The target is 7,8-dihydroneopterin aldolase from unclassified Flavobacteriales: MQLKKYKMALISIEGIKVFAFHGHFPEERTLGGHFIINVWVHTDSEKVVITDEINDTLDYVKIIEIVKREMEKTSKMIESPAKRIVDNILTQDRVKKVKVELEKVSPPVKANFEKISVTLEGEN

The starting design is an 80-residue minibinder: SNEFQLALRMKLSEKYSIFKALLKAGDDDAGLVKIYEEFKSTFLKGKAAAGPEDAPEDDAIEKLVNSLGRLKDEAVRANQ

This is the structural model for those sequences.
Amino acid sequence: MQLKKYKMALISIEGIKVFAFHGHFPEERTLGGHFIINVWVHTDSEKVVITDEINDTLDYVKIIEIVKREMEKTSKMIESPAKRIVDNILTQDRVKKVKVELEKVSPPVKANFEKISVTLEGEN
Amino acid sequence: SNEFQLALRMKLSEKYSIFKALLKAGDDDAGLVKIYEEFKSTFLKGKAAAGPEDAPEDDAIEKLVNSLGRLKDEAVRANQ
């Protein structure tokens, strides 16, 4: 039986937890908040499925580093770090498409807060 | 030291979120007072351990403590 060639892979990096200082209100930027970032990257897998070499696949550790680095840059609107994350991931080798979901987490106590999230996509 | 201050900031952020929720709901004056006092106490613990590099942030949070105190007092009076 002959298997089909795989040209594209989806790498999912979900549940990246970051404490960061984003928000419209000054007290949010001063006190900080909890965020969860999910990343989905469509990547060219054509070479790595043949070579089985780490240098021929997406470096997901670098993706996590990009997320953390861009979240350290305080913003008023969460769209800003989300866009920086998308843009920086798109510069990585073998990246074809990126989807980033950035969620601000509400505390798990007596609070009528709904989570707020932004999802941005980009492609090369 | 940075880890200690970050941990206190996380606690302050969580307590502030609870304060806002209780203030909006308006149905638990005792809980509102308690969470305010916890917020203030947590801030003071961090301030006591703070170095010179923390002063601008502490000033901003102190103003917030004062504002929350006024909001708590107004809410409690409104329910009397």

The site combines a hydrophobic patch, formed by target F19, F21 and L31, with polar neighbours such as E27, T30 and H34 and a loop carrying K110. The binder lays its first helix across this surface, with support from its second and third helices. All structures, and the direction of every change in binding, are computed predictions that no measurement has confirmed. Each variant carries one or two swaps in the binder and is compared with the parent, the best design so far.

What happens with R to Y at position 9, in the first helix, and D to Q at position 28, in a loop?

Prediction: The pair is expected to reduce affinity. In the parent, R9 lies against target F19 and F21 and hydrogen-bonds to the backbone of T30, while binder D28 only grazes target K110. The variant cannot be placed reliably, but a rigid ring may be unable to reproduce arginine's backbone bond.

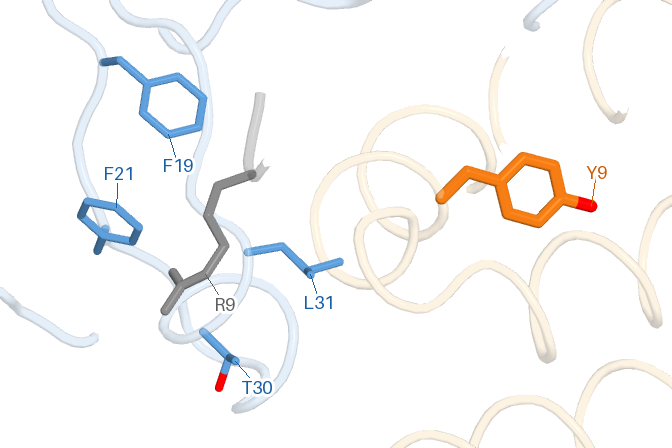
R to Y at position 9, overlaid on the parent's pose, with the old side chain gray, the new one orange and target F19, F21, T30 and L31 blue. Each close-up shows one of several predicted models, with close polar atoms joined by dashes; the text follows the consensus of the predictions, so the two can differ.

How about M to E at position 10, in the first helix, with L to Q at position 71, in the third?

Prediction: Predicted affinity decreases. Binder M10 rests on target F19 and H34, whereas L71 has no lasting contact with the target. No dependable pose emerges. Burying a charge beside F19 could be costly, though losing L71 might also disturb the binder's fold.

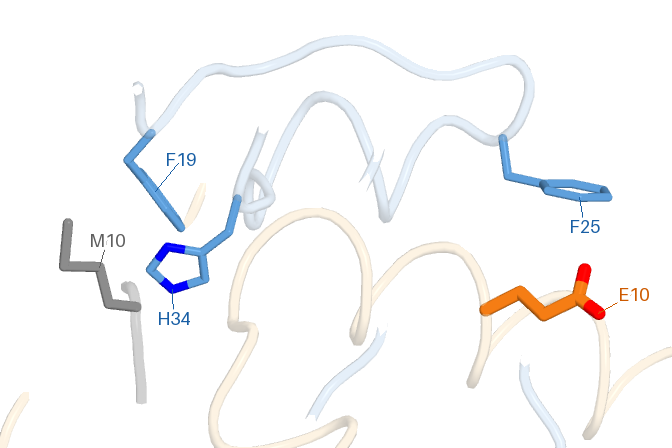
M to E at position 10, overlaid on the parent's pose beside target F19, F25 and H34.

What if M to E at position 10 comes with A to K at position 21, further along the same helix?

Prediction: Predicted binding is reduced. The parent's small A21 touches target A111, and the new contacts are uncertain. Glutamate at position 10 is again a suspect, but it is never tested alone.

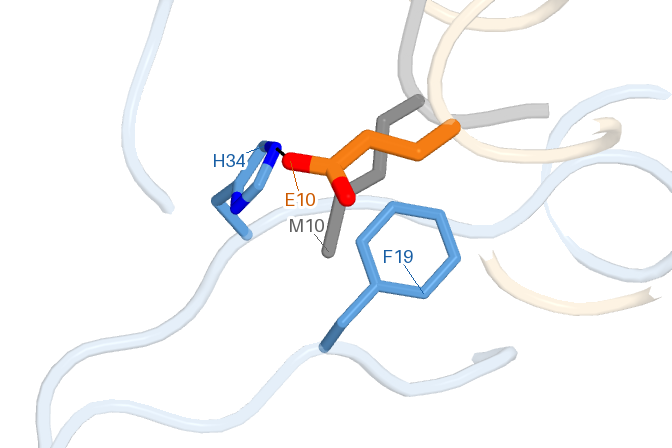
M to E at position 10, with target F19 and H34.

What follows from Y to W at position 16, in the first helix, and L to Y at position 64, in the third?

Prediction: These swaps are predicted to impair binding. Binder Y16 and L64 both lean on target E27 and L31, and Y16 also hydrogen-bonds to E27. Enlarging both at once may crowd their shared space, although there is no trustworthy pose to confirm this.

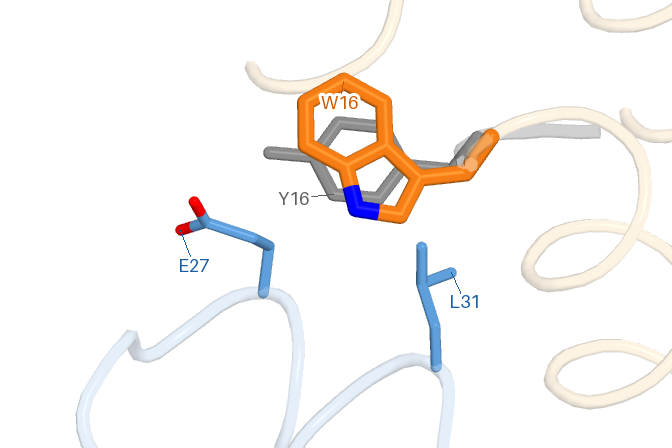
Y to W at position 16, superimposed on the parent's pose near target E27 and L31.

How does the binder fare with R to L at position 9 and M to V at position 10?

Prediction: Predicted affinity decreases, and the variant's placement is unclear. Leucine's side chain cannot hydrogen-bond to the backbone of target T30. Valine is shorter than methionine and less suited to a helix, so it may cover target F19 and H34 poorly.

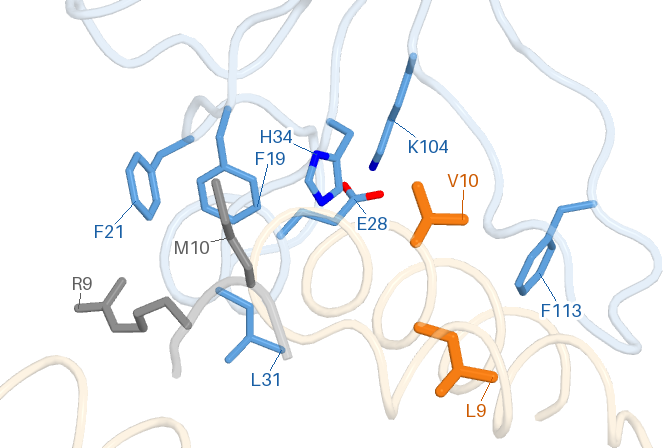
R to L at position 9 and M to V at position 10, overlaid on the parent's pose near target F19, F21, L31 and H34.

What comes of Y to E at position 16 with L to G at position 64?

Prediction: The variant is expected to have reduced affinity. Its pose is unresolved, but the swaps remove an aromatic ring and an aliphatic side chain from around target L31. Glutamate may also repel target E27, and glycine may loosen the binder's third helix.

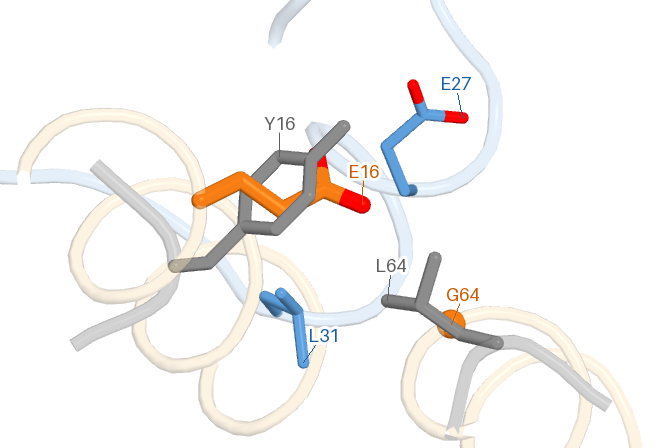
Y to E at position 16 and L to G at position 64, overlaid on the parent's pose beside target E27 and L31.

And R to S at position 9 with M to K at position 10?

Prediction: Predicted binding is essentially unchanged, and the parent stays. The binder adopts a different pose, in which neither S9 nor K10 steadily touches the target. The contacts do not explain the tie, and it says little about whether these residues would suit target F19 and F21 in the original arrangement.

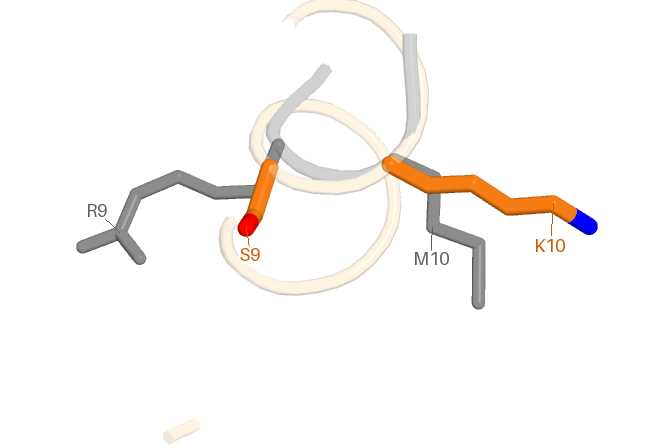
R to S at position 9 and M to K at position 10, with the parent laid onto the new pose and no target residue near enough to draw.

What is the effect of R to F at position 9 and Y to A at position 16?

Prediction: Together they are predicted to impair binding. Phenylalanine cannot supply the hydrogen bond to target T30, and alanine lacks the ring that meets target E27 and L31. Either loss could matter, and the variant has no well-defined pose.

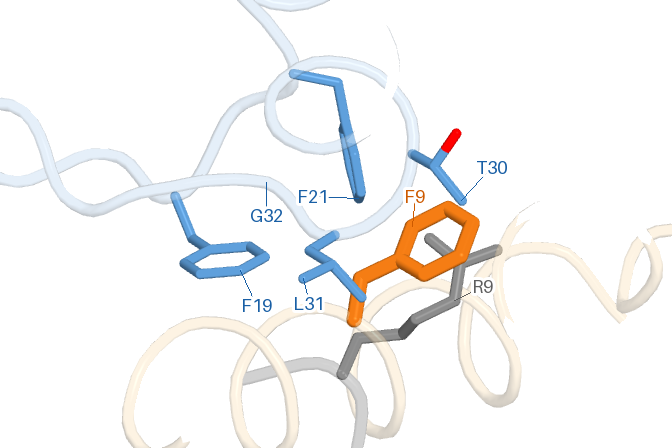
R to F at position 9, superimposed on the parent's pose among target F19, F21, T30, L31 and G32.

What about L to Y at position 12, in the first helix, and F to T at position 39, in the second?

Prediction: Predicted binding is reduced. Both original side chains sit against target L31. The new contacts cannot be assigned, but a larger ring at one position and a small polar group at the other plausibly spoil the hydrophobic fit around that leucine.

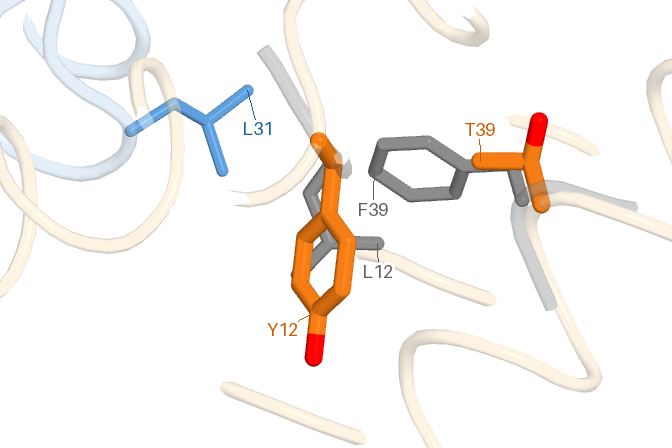
L to Y at position 12 and F to T at position 39, overlaid on the parent's pose beside target L31.

What does K to D at position 24, late in the first helix, do alone?

Prediction: Predicted affinity increases, and this variant becomes the parent. Neither residue makes a stable target contact. Elsewhere, binder K20 gains contact with target F25, binder Y16 loses its hydrogen bond to target E27, and binder I61 leaves target T30 and L31. These shifts do not clearly explain the gain. One possibility is that a negative charge is more welcome in the vicinity of target K110.

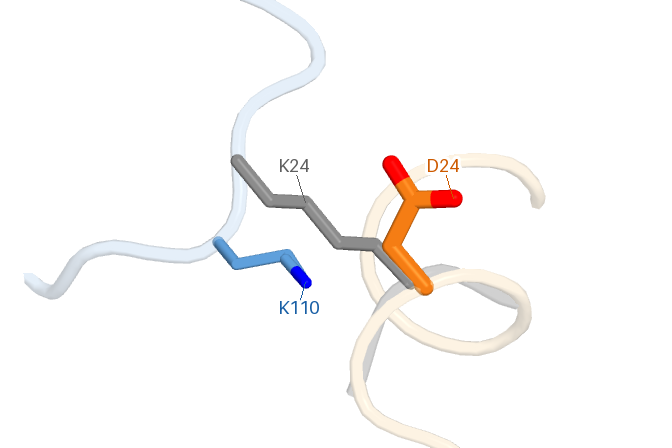
K to D at position 24 and target K110, with the earlier binder laid onto the new pose.

With D24 carried forward, what happens on adding S to D at position 13, in the first helix, and A to G at position 60, in the third?

Prediction: Predicted affinity decreases sharply. Binder S13 nestles against target F19 and L31 and hydrogen-bonds to the backbone of G32, while binder A60 only brushes target T30. No reliable pose is found. Aspartate probably fits badly because it is charged and cannot donate that bond, though glycine could contribute by destabilizing its helix.

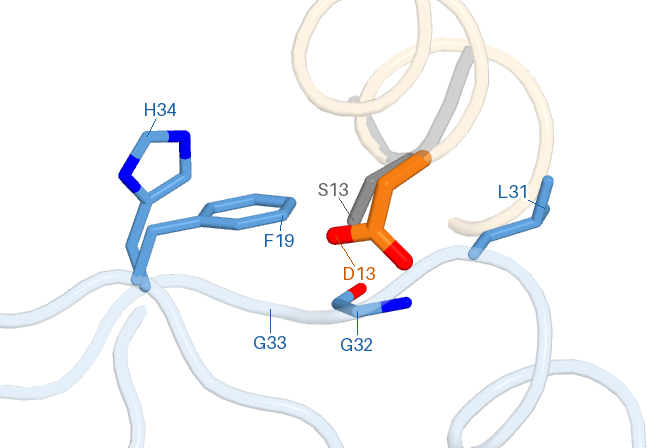
S to D at position 13, overlaid on the parent's pose among target F19, L31, G32, G33 and H34.

How do L to I at position 6 and D to I at position 24, at opposite ends of the first helix, compare with the parent?

Prediction: They are expected to reduce affinity. Binder L6 touches target F19, whereas I6 touches F21 instead, and binder I18 picks up target V109. Position 24 still has no persistent contact. The cost may come from the altered packing, the lost negative charge or both.

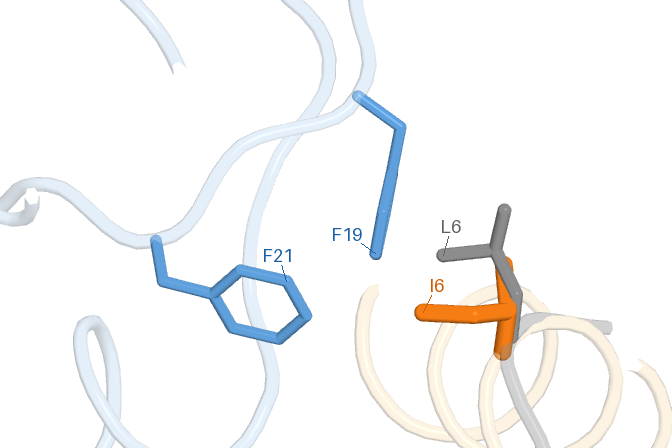
L to I at position 6, with target F19 and F21.

What if Y to W at position 16 is paired with K to R at position 20, one helical turn away?

Prediction: Predicted binding is improved, and both swaps join D24 in the new parent. Where Y16 meets target E27 and L31, W16 also reaches F25, E28 and P108. Binder R20 keeps lysine's contact with target F25 and adds P108. Binder A21 now touches target K110, and binder I61 returns to target L31.

The broad indole and guanidinium groups seem to cover more of the target, although their contributions cannot be separated. The earlier setback with W16 may therefore reflect its partner Y64 or the different parent.

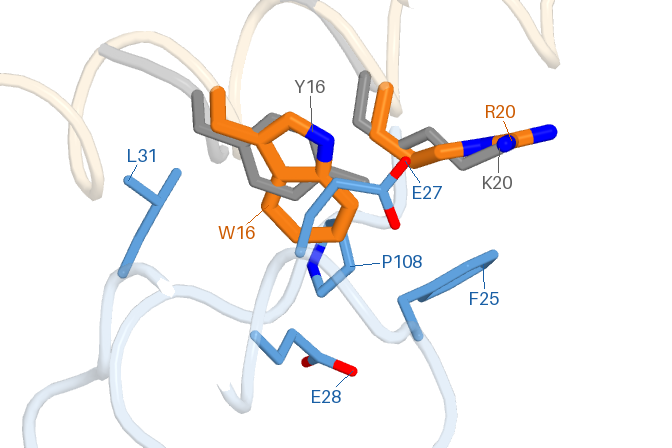
Y to W at position 16 and K to R at position 20, with target F25, E27, E28, L31 and P108.

What results from E to D at position 14, in the first helix, and A to S at position 60?

Prediction: Predicted affinity stays about level, so neither swap is kept. Before and after, position 14 only skims target H34, as position 60 does target T30. Binder A25 loses contact with target K110, and binder I61 with target L31, at no evident cost. These marginal positions appear to tolerate modest changes.

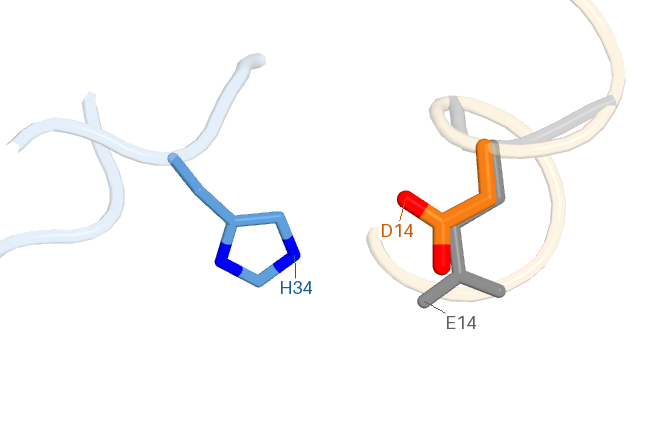
E to D at position 14, with target H34.

What does I to R at position 61, in the third helix, do by itself?

Prediction: This swap is predicted to impair binding severely. I61 rests against target L31, and the arginine variant has no convincing pose. Other variants lose that contact without harm, so the likelier problem is a long, charged side chain disrupting the interface or the packing of the binder's helices.

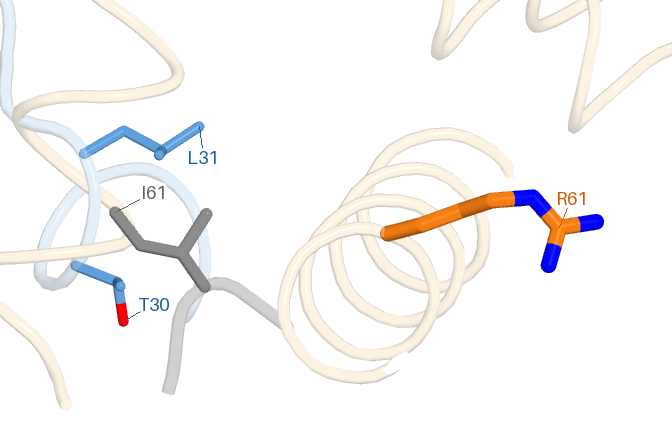
I to R at position 61, superimposed on the parent's pose beside target T30 and L31.

And I to N at position 61 with L to K at position 68, in the same helix?

Prediction: Predicted binding is greatly reduced, and the pose is uncertain. Binder L68 makes only glancing contact with target E27, though it may support the fold. Asparagine is uncharged, so this result and the previous one are consistent with position 61 needing a nonpolar side chain near target L31.

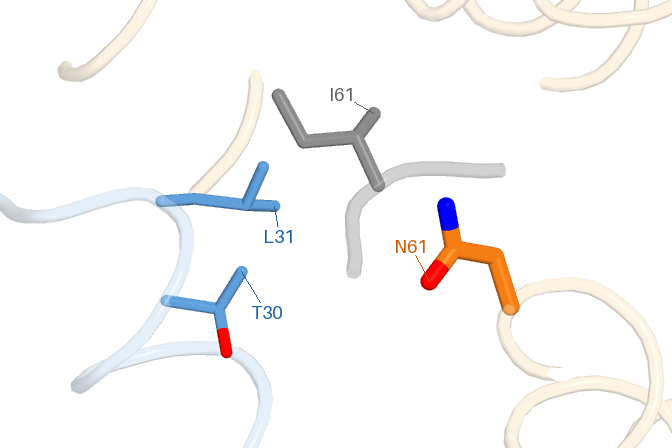
I to N at position 61, overlaid on the parent's pose beside target T30 and L31.

What happens with R to K at position 9 and L to I at position 64?

Prediction: The pair is expected to enhance affinity, and both swaps are kept. Like R9 in this parent, K9 lies along target F21 and L31 and hydrogen-bonds to the backbone of T30. Binder I64 retains target E27 and L31 and adds T30, while binder S13 loses its bond to target G32. Lysine appears to preserve arginine's role and isoleucine may fit the target helix more closely, but neither is tested alone.

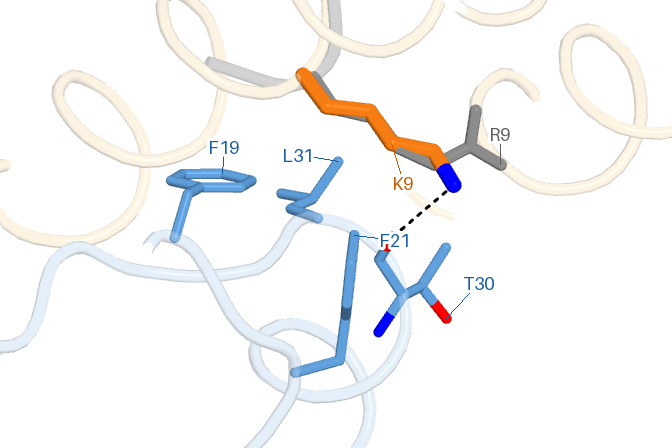
R to K at position 9, with target F19, F21, T30 and L31.

The best design overall carries K9, W16, R20, D24 and I64, and its predicted binding is far better than that of the starting design: SNEFQLALKMKLSEKWSIFRALLDAGDDDAGLVKIYEEFKSTFLKGKAAAGPEDAPEDDAIEKIVNSLGRLKDEAVRANQ

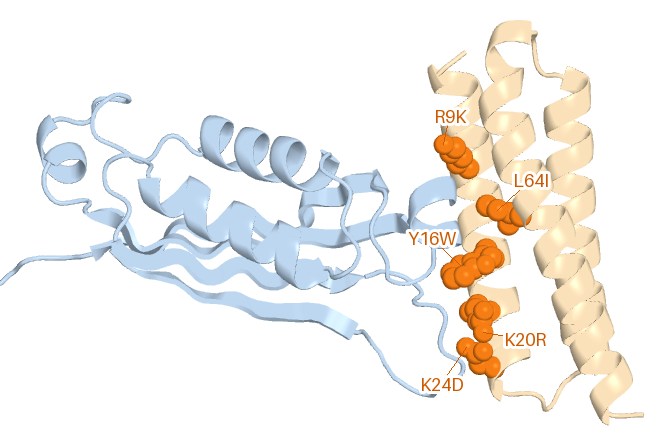
The whole final complex, with the target pale blue, the binder pale orange and the side chains that differ from the start shown as orange spheres.

For this target, the predictions favor a hydrophobic enclosure around its L31, built from binder L12, W16, F39, I61 and I64, with binder L6, M10 and a small, neutral S13 covering target F19. At position 9 they favor a long, flexible hydrogen-bond donor that reaches the backbone of target T30. Tryptophan at 16 together with arginine at 20 extends the interface over target F25 and P108. Near target K110, binder A21, L22 and A25 provide packing and D27 a salt bridge, and aspartate is preferred to lysine at 24.

The predictions argue most strongly against arginine at position 61, and against the pairs containing asparagine at 61 or aspartate at 13. On the evidence of paired swaps only, they also disfavor aromatic residues or leucine at 9, glutamate at 10, removing the ring at 16, and enlarging 16 and 64 together.